User: Which surface does this 94-residue minibinder cover on its target, an HTH araC/xylS-type domain-containing protein?
Target: MKAYFRFDFNIICKKVLEEILDKKQIKYKVINFGEVEILQTLDKSELEELTEALNEYGISIIENQKTAMVQKIKDTIVEMVFSEKGVNVKASVYLAEKLNHSYGYMSSLFSEVTYTSIENFIILQKIERAKQLIINDKMTLTEIAYKLNYSSVAHLSTQFKNTTGITPSQFQKIIHKRREKAN
Starting binder: SKEDEELLQAILDFAGGDEKQLKKIKRLYRKLVKRNEKAALQLVQSTHESGAYEAAYHTMKIYLAYLESRGVKTLSPFTRSLYARVTQKYYESQ

Computed backbone of the complex, before any changes:
Amino acid sequence: MKAYFRFDFNIICKKVLEEILDKKQIKYKVINFGEVEILQTLDKSELEELTEALNEYGISIIENQKTAMVQKIKDTIVEMVFSEKGVNVKASVYLAEKLNHSYGYMSSLFSEVTYTSIENFIILQKIERAKQLIINDKMTLTEIAYKLNYSSVAHLSTQFKNTTGITPSQFQKIIHKRREKAN
Amino acid sequence: SKEDEELLQAILDFAGGDEKQLKKIKRLYRKLVKRNEKAALQLVQSTHESGAYEAAYHTMKIYLAYLESRGVKTLSPFTRSLYARVTQKYYESQ
């Protein structure tokens, strides 16, 4: 019997982090996703051990508030773009509501830390999602364009080509030709 | 450009089994890499991601040979990762 799984990464990540803290008997308070207040002082050795344990599961401690805020912005954009419901509001509105900061503040901070724009990061995420949707082969290019809040297939195609070097139609054709040959 | 579209059509035909297209792919890709290094690397990645592993491998090799011819000794982390992934999938597909 084959079994297929769908993961909720927010729940998984929270559980892994909490289990590591619990196993080390560290007192903590969960504030938000990825944000925990440690309720005790850790010496250098204890912090190194915690860091190593977290790193085993791909969890890193972020020590800078600006970097932490930028990571929240990135995670929020990924959540929006990869949502099953699609992108049906402006990213600026979504980010402002989710993070309780003005878009202007977040945009300036993002550029300061990453040396690129929020807008460019959103484009990159939309194109990654578009590739997934094309590979999944259950949606037309028109449906994909509107799911990702593009004004048209032509708009999607321009951004897709600028990012990947080819159009989504060309990408799709290569996938279909390979699948035909494999059968 | 017309040459870029011809290259993509050759990759498509090659993926469909037209083995004669490999010479055309190599010729046109060499022109692309000299004209636009960024677009040339993007095309290797897109070709690989679409499952055209043999074309991705051959174009990757031409890209690396071009970098070597210019005296480039150190590959960026992205280029090293792409080369490893392209090579792995090529040999798995043989």

Advisor: It covers a mostly helical patch of hydrophobic and polar side chains, rich in lysine, using its helices 1 and 3. All structures and binding effects here are computed from models of the complex, not measured.

User: Does swapping binder histidine 48 to asparagine leave affinity intact?

Advisor: No, predicted affinity drops sharply. His48, in helix 3, has no steady target contact, and the variant cannot be placed reliably, so contacts don't explain the loss.

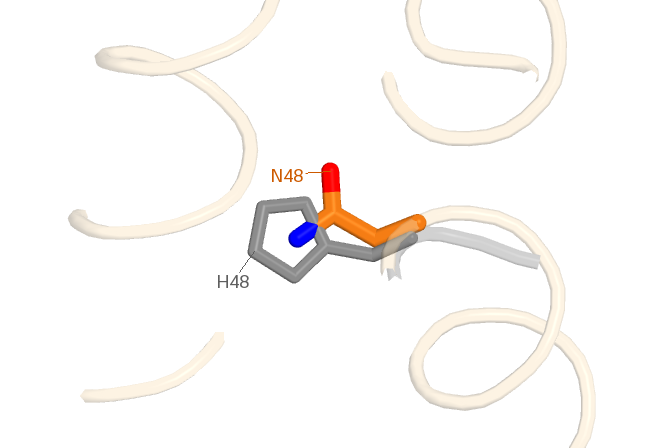
Histidine 48 to asparagine overlaid on the earlier pose, old side chain gray and new orange, with no target residue (otherwise blue) close enough to draw. Dashes in these pictures mark polar contacts in a single prediction; a bond that most other predictions lack is treated as absent in the text.

User: Would you expect glutamate 49 to arginine to help the binder engage?

Advisor: No, it should hinder engagement badly. Glu49, in helix 3, forms a salt bridge with target Lys131 and rests against Phe171. Arginine yields no dependable pose, perhaps because it repels that lysine.

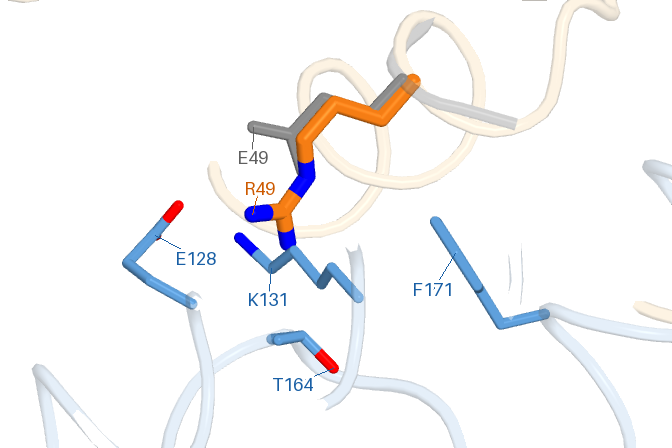
Glutamate 49 to arginine overlaid on the earlier pose, with target Glu128, Lys131 and Phe171.

User: Does the serine 46 to tryptophan variant bind less or more avidly than the template, our best design so far?

Advisor: Far less avidly, by prediction. Ser46, in helix 3, hydrogen-bonds to the backbone of target Thr164 and touches Ile166. No convincing complex emerges, suggesting that tryptophan cannot fit there.

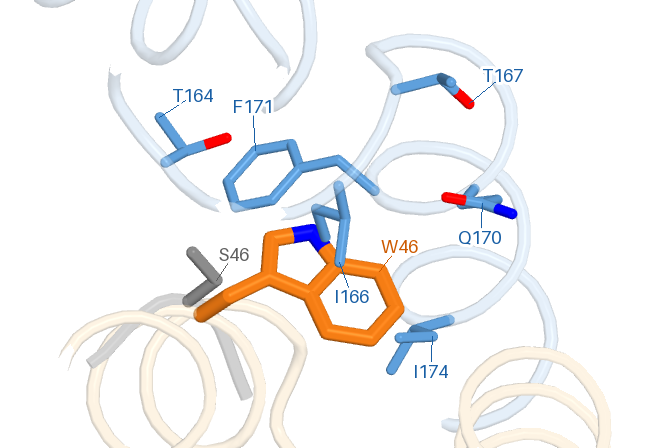
Serine 46 to tryptophan overlaid on the earlier pose, with target Thr164, Ile166 and Phe171.

User: Would leucine 12 to isoleucine be a gain or a loss?

Advisor: A large predicted gain, and this becomes the template. This helix 1 position keeps target Lys173 and Lys177 but releases Ile174. Elsewhere, binder Glu5 gains a hydrogen bond to target Gln170, binder Glu19 a salt bridge to target Lys181, and binder Ser50 a backbone hydrogen bond to target Arg178. The different branching may let the whole binder settle better.

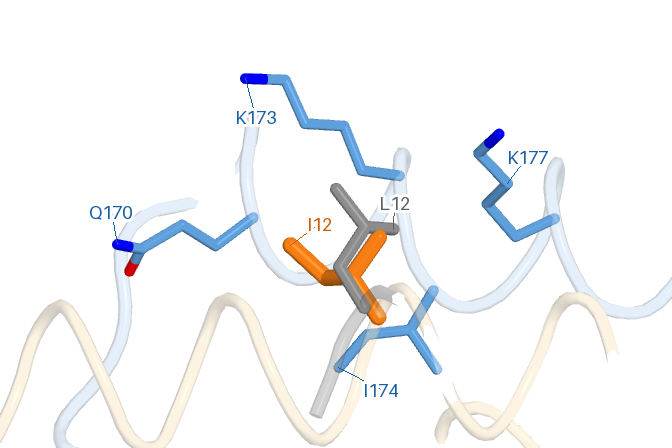
Leucine 12 to isoleucine, with target Gln170, Lys173, Ile174 and Lys177.

User: Is leucine 8 to valine expected to keep, gain or lose binding?

Advisor: It is expected to gain, and valine joins the template. Like leucine, it sits in helix 1 against target Ile166 and Gln170. Binder Glu5 adds a salt bridge to target Lys161, and binder Ile12 reaches target Gln170 and Ile174, although Ser50 loses its bond to target Arg178. A shorter side chain possibly lets the helix approach more closely.

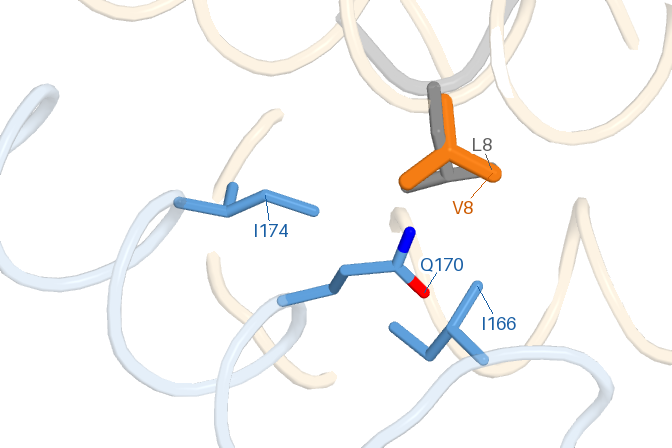
Leucine 8 to valine, with target Ile166, Gln170 and Ile174.

User: Does valine 8 to tryptophan leave affinity intact?

Advisor: No, modelled affinity falls steeply. Tryptophan keeps target Ile166 but trades Gln170 for Ile174. Binder Glu5 loses both its polar links, and Ile12 loses target Gln170, as though the ring displaces helix 1.

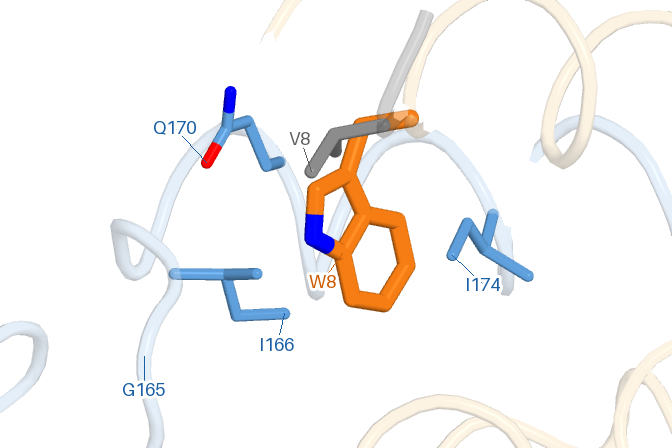
Valine 8 to tryptophan, with target Ile166, Gln170 and Ile174.

User: Would you expect valine 8 to methionine, together with serine 46 to arginine, to help?

Advisor: No, the pair should greatly hinder engagement. Both original residues touch target Ile166, and the variant has no trustworthy pose. This step alone cannot apportion the blame.

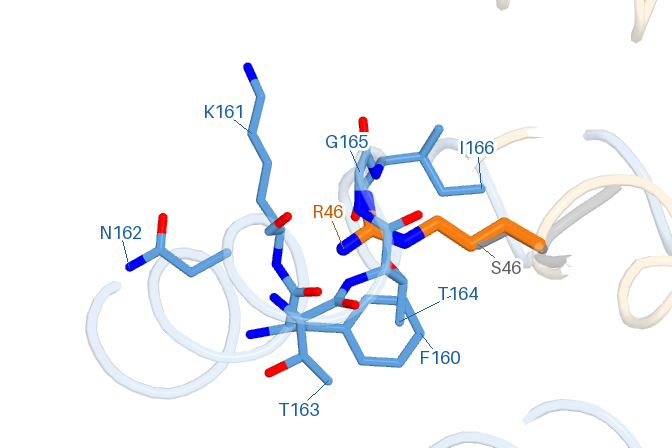
Serine 46 to arginine overlaid on the earlier pose, with target Lys161, Thr164 and Ile166.

User: Does the glutamate 49 to methionine variant bind less or more avidly than the template?

Advisor: Much less avidly, in the prediction. Methionine still lies against target Lys131 and Phe171 and avoids the like charge of Glu128, but the salt bridge is gone. That charge pairing apparently matters more than the nearby repulsion.

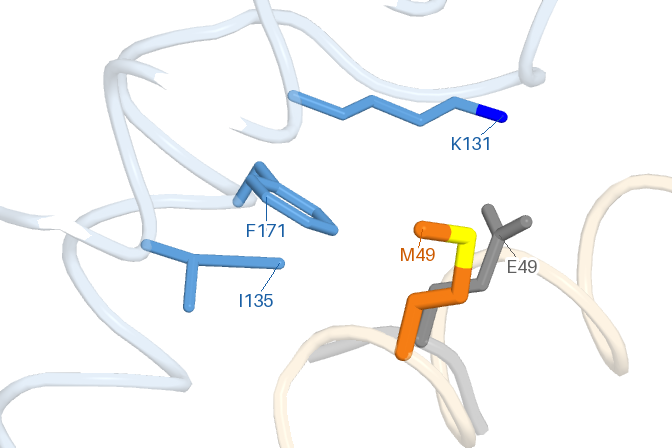
Glutamate 49 to methionine, with target Lys131, Ile135 and Phe171.

User: Would serine 50 to methionine be a gain or a loss?

Advisor: A heavy predicted loss. Ser50, in helix 3, nestles against target Phe171 and Ile174. Those hydrophobic neighbours might seem to suit methionine, but no reliable complex results, so space may be the limit.

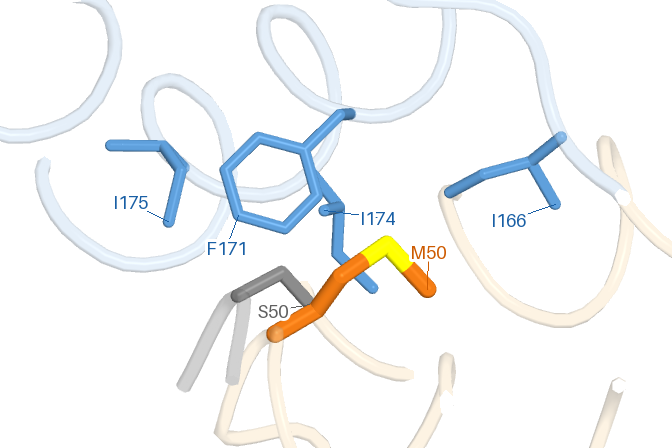
Serine 50 to methionine, with target Phe171, Ile174 and Ile175.

User: Is serine 46 to arginine alone expected to keep, gain or lose binding?

Advisor: It is expected to lose a great deal. The binder has no settled placement even with Val8 retained, so this swap could account for the earlier pair's result. Like tryptophan, arginine is probably too big where serine bonds to the backbone of target Thr164.

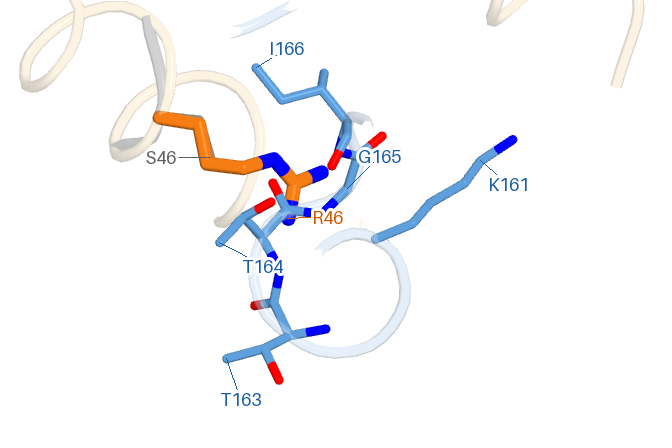
Serine 46 to arginine overlaid on the earlier pose, with target Thr163, Thr164 and Ile166.

User: Do alanine 39 to threonine and glutamate 49 to aspartate together leave affinity intact?

Advisor: Predicted affinity actually increases, and both enter the template. In helix 3, Thr39 grazes target Gly165, where alanine had no steady contact. Asp49 keeps the salt bridge to target Lys131 and the packing against Phe171. Binder Ser50 regains its bond to target Arg178, while Ile12 lets go of target Ile174. A shorter acid may draw helix 3 closer, but neither swap can be credited separately.

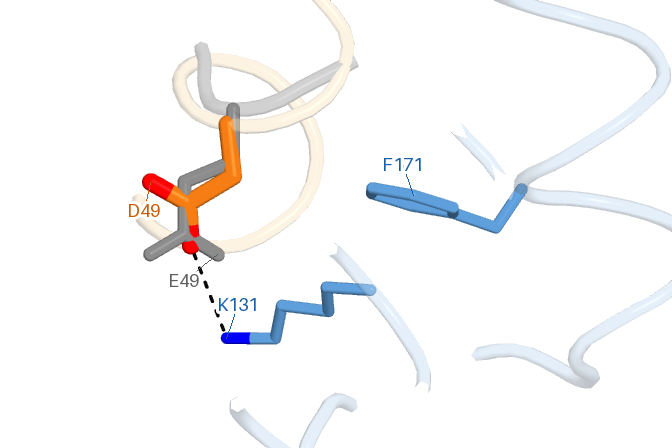
Glutamate 49 to aspartate, with target Lys131 and Phe171.

User: Would you expect serine 50 to leucine to help?

Advisor: No, it should hinder engagement severely. Leucine keeps serine's contacts and adds target Ile175, and binder Ile12 recovers target Ile174. However, binder Glu5 loses target Lys161 and Gln170, and binder Ile11 loses target Ile174. Extra bulk here seems to unseat part of helix 1.

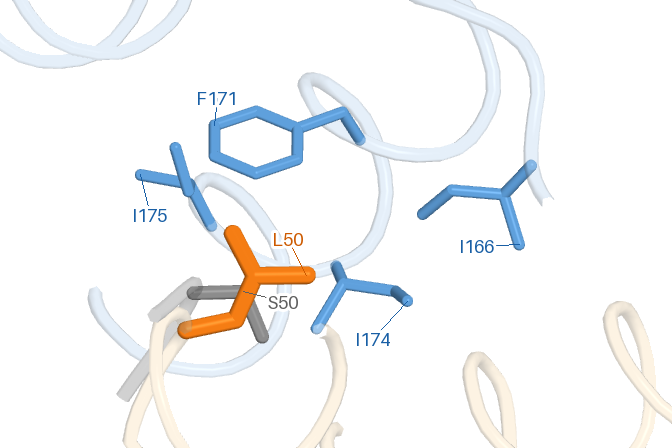
Serine 50 to leucine, with target Phe171, Ile174 and Ile175.

User: With isoleucine 12 to tryptophan and alanine 52 to glutamate, is binding less or more avid?

Advisor: Far less avid, as modelled. Ile12 lies against target Gln170, Lys173 and Lys177, while Ala52, in a binder loop, brushes target Ile174 and Arg178. The variant's placement is uncertain, and either swap could be responsible.

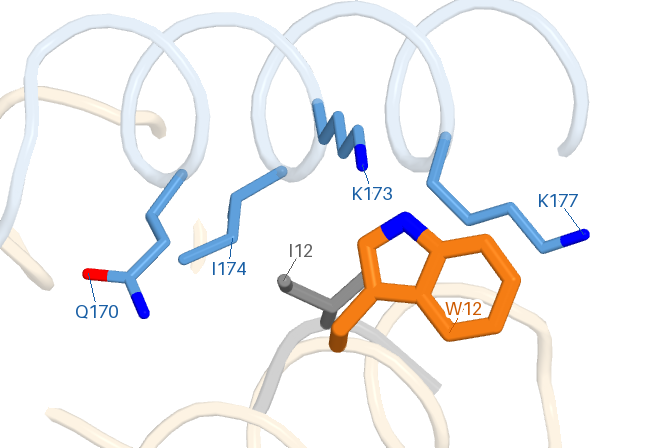
Isoleucine 12 to tryptophan, with target Gln170, Lys173 and Lys177.

User: Would alanine 15 to glutamate plus aspartate 49 to histidine be a gain or a loss?

Advisor: A large computed loss, with no credible pose. Ala15, in helix 1, only skims target Ile174, Lys177, Arg178 and Lys181. Removing the acid that pairs with target Lys131 is a plausible cause, given earlier steps, but binder Glu15 may contribute.

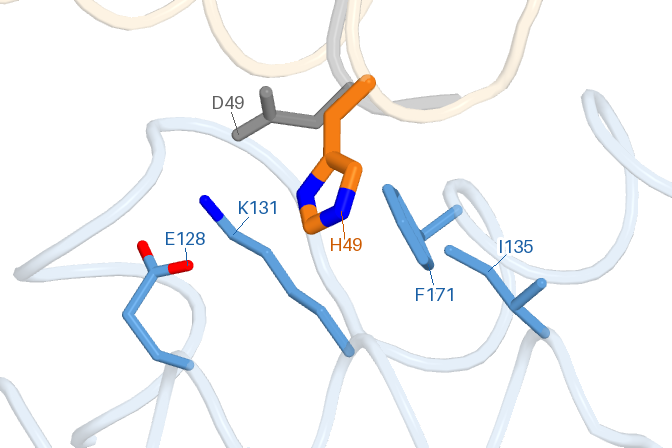
Aspartate 49 to histidine, with target Glu128, Lys131 and Phe171.

User: Is glycine 51 to tryptophan expected to keep, gain or lose binding?

Advisor: It is expected to lose heavily. Gly51, in the loop after helix 3, hydrogen-bonds through its backbone to target Arg178. Tryptophan leaves the complex poorly defined, perhaps through crowding or because the turn needs glycine's flexibility.

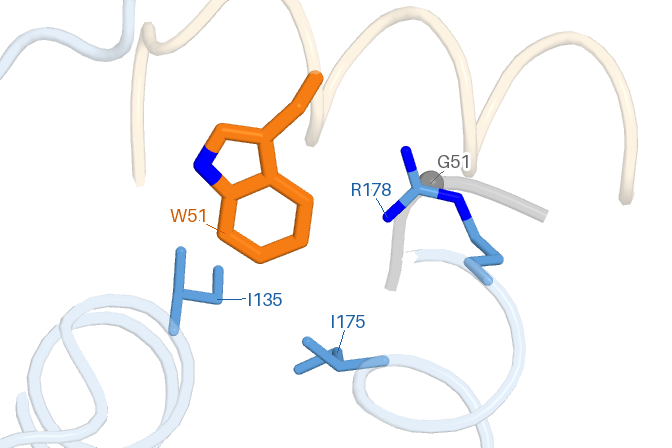
Glycine 51 to tryptophan overlaid on the earlier pose, with target Ile135, Ile175 and Arg178.

User: Which design ranks highest overall?

Advisor: The one carrying Val8, Ile12, Thr39 and Asp49. It has a confidently modelled interface and is predicted to bind far better than the start.
Its sequence: SKEDEELVQAIIDFAGGDEKQLKKIKRLYRKLVKRNEKTALQLVQSTHDSGAYEAAYHTMKIYLAYLESRGVKTLSPFTRSLYARVTQKYYESQ

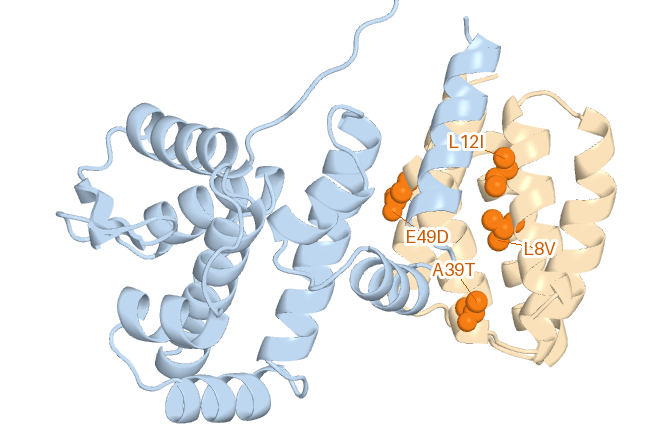
The final complex, target pale blue and binder pale orange, with side chains that differ from the start as orange spheres.

User: What does this target want from a binder?

Advisor: On helix 1, the predictions favor compact, branched hydrophobic residues: Val8 against target Ile166 and Gln170, Ile11 against target Ile174, and Ile12 along target Lys173 and Lys177. Binder Glu5 adds polar links to target Lys161 and Gln170.

On helix 3, they favor Gln42 and a small Ser46 bonding to the target backbone from Asn162 to Thr164, and an acid at 49 facing target Lys131. Binder Ser50 and Gly51 are best kept small, with their backbones bonding to target Arg178.

They disfavor tryptophan at binder position 8, bulk at 46, 50 or 51, removal of the acid at 49, and asparagine at 48, even though His48 has no steady target contact.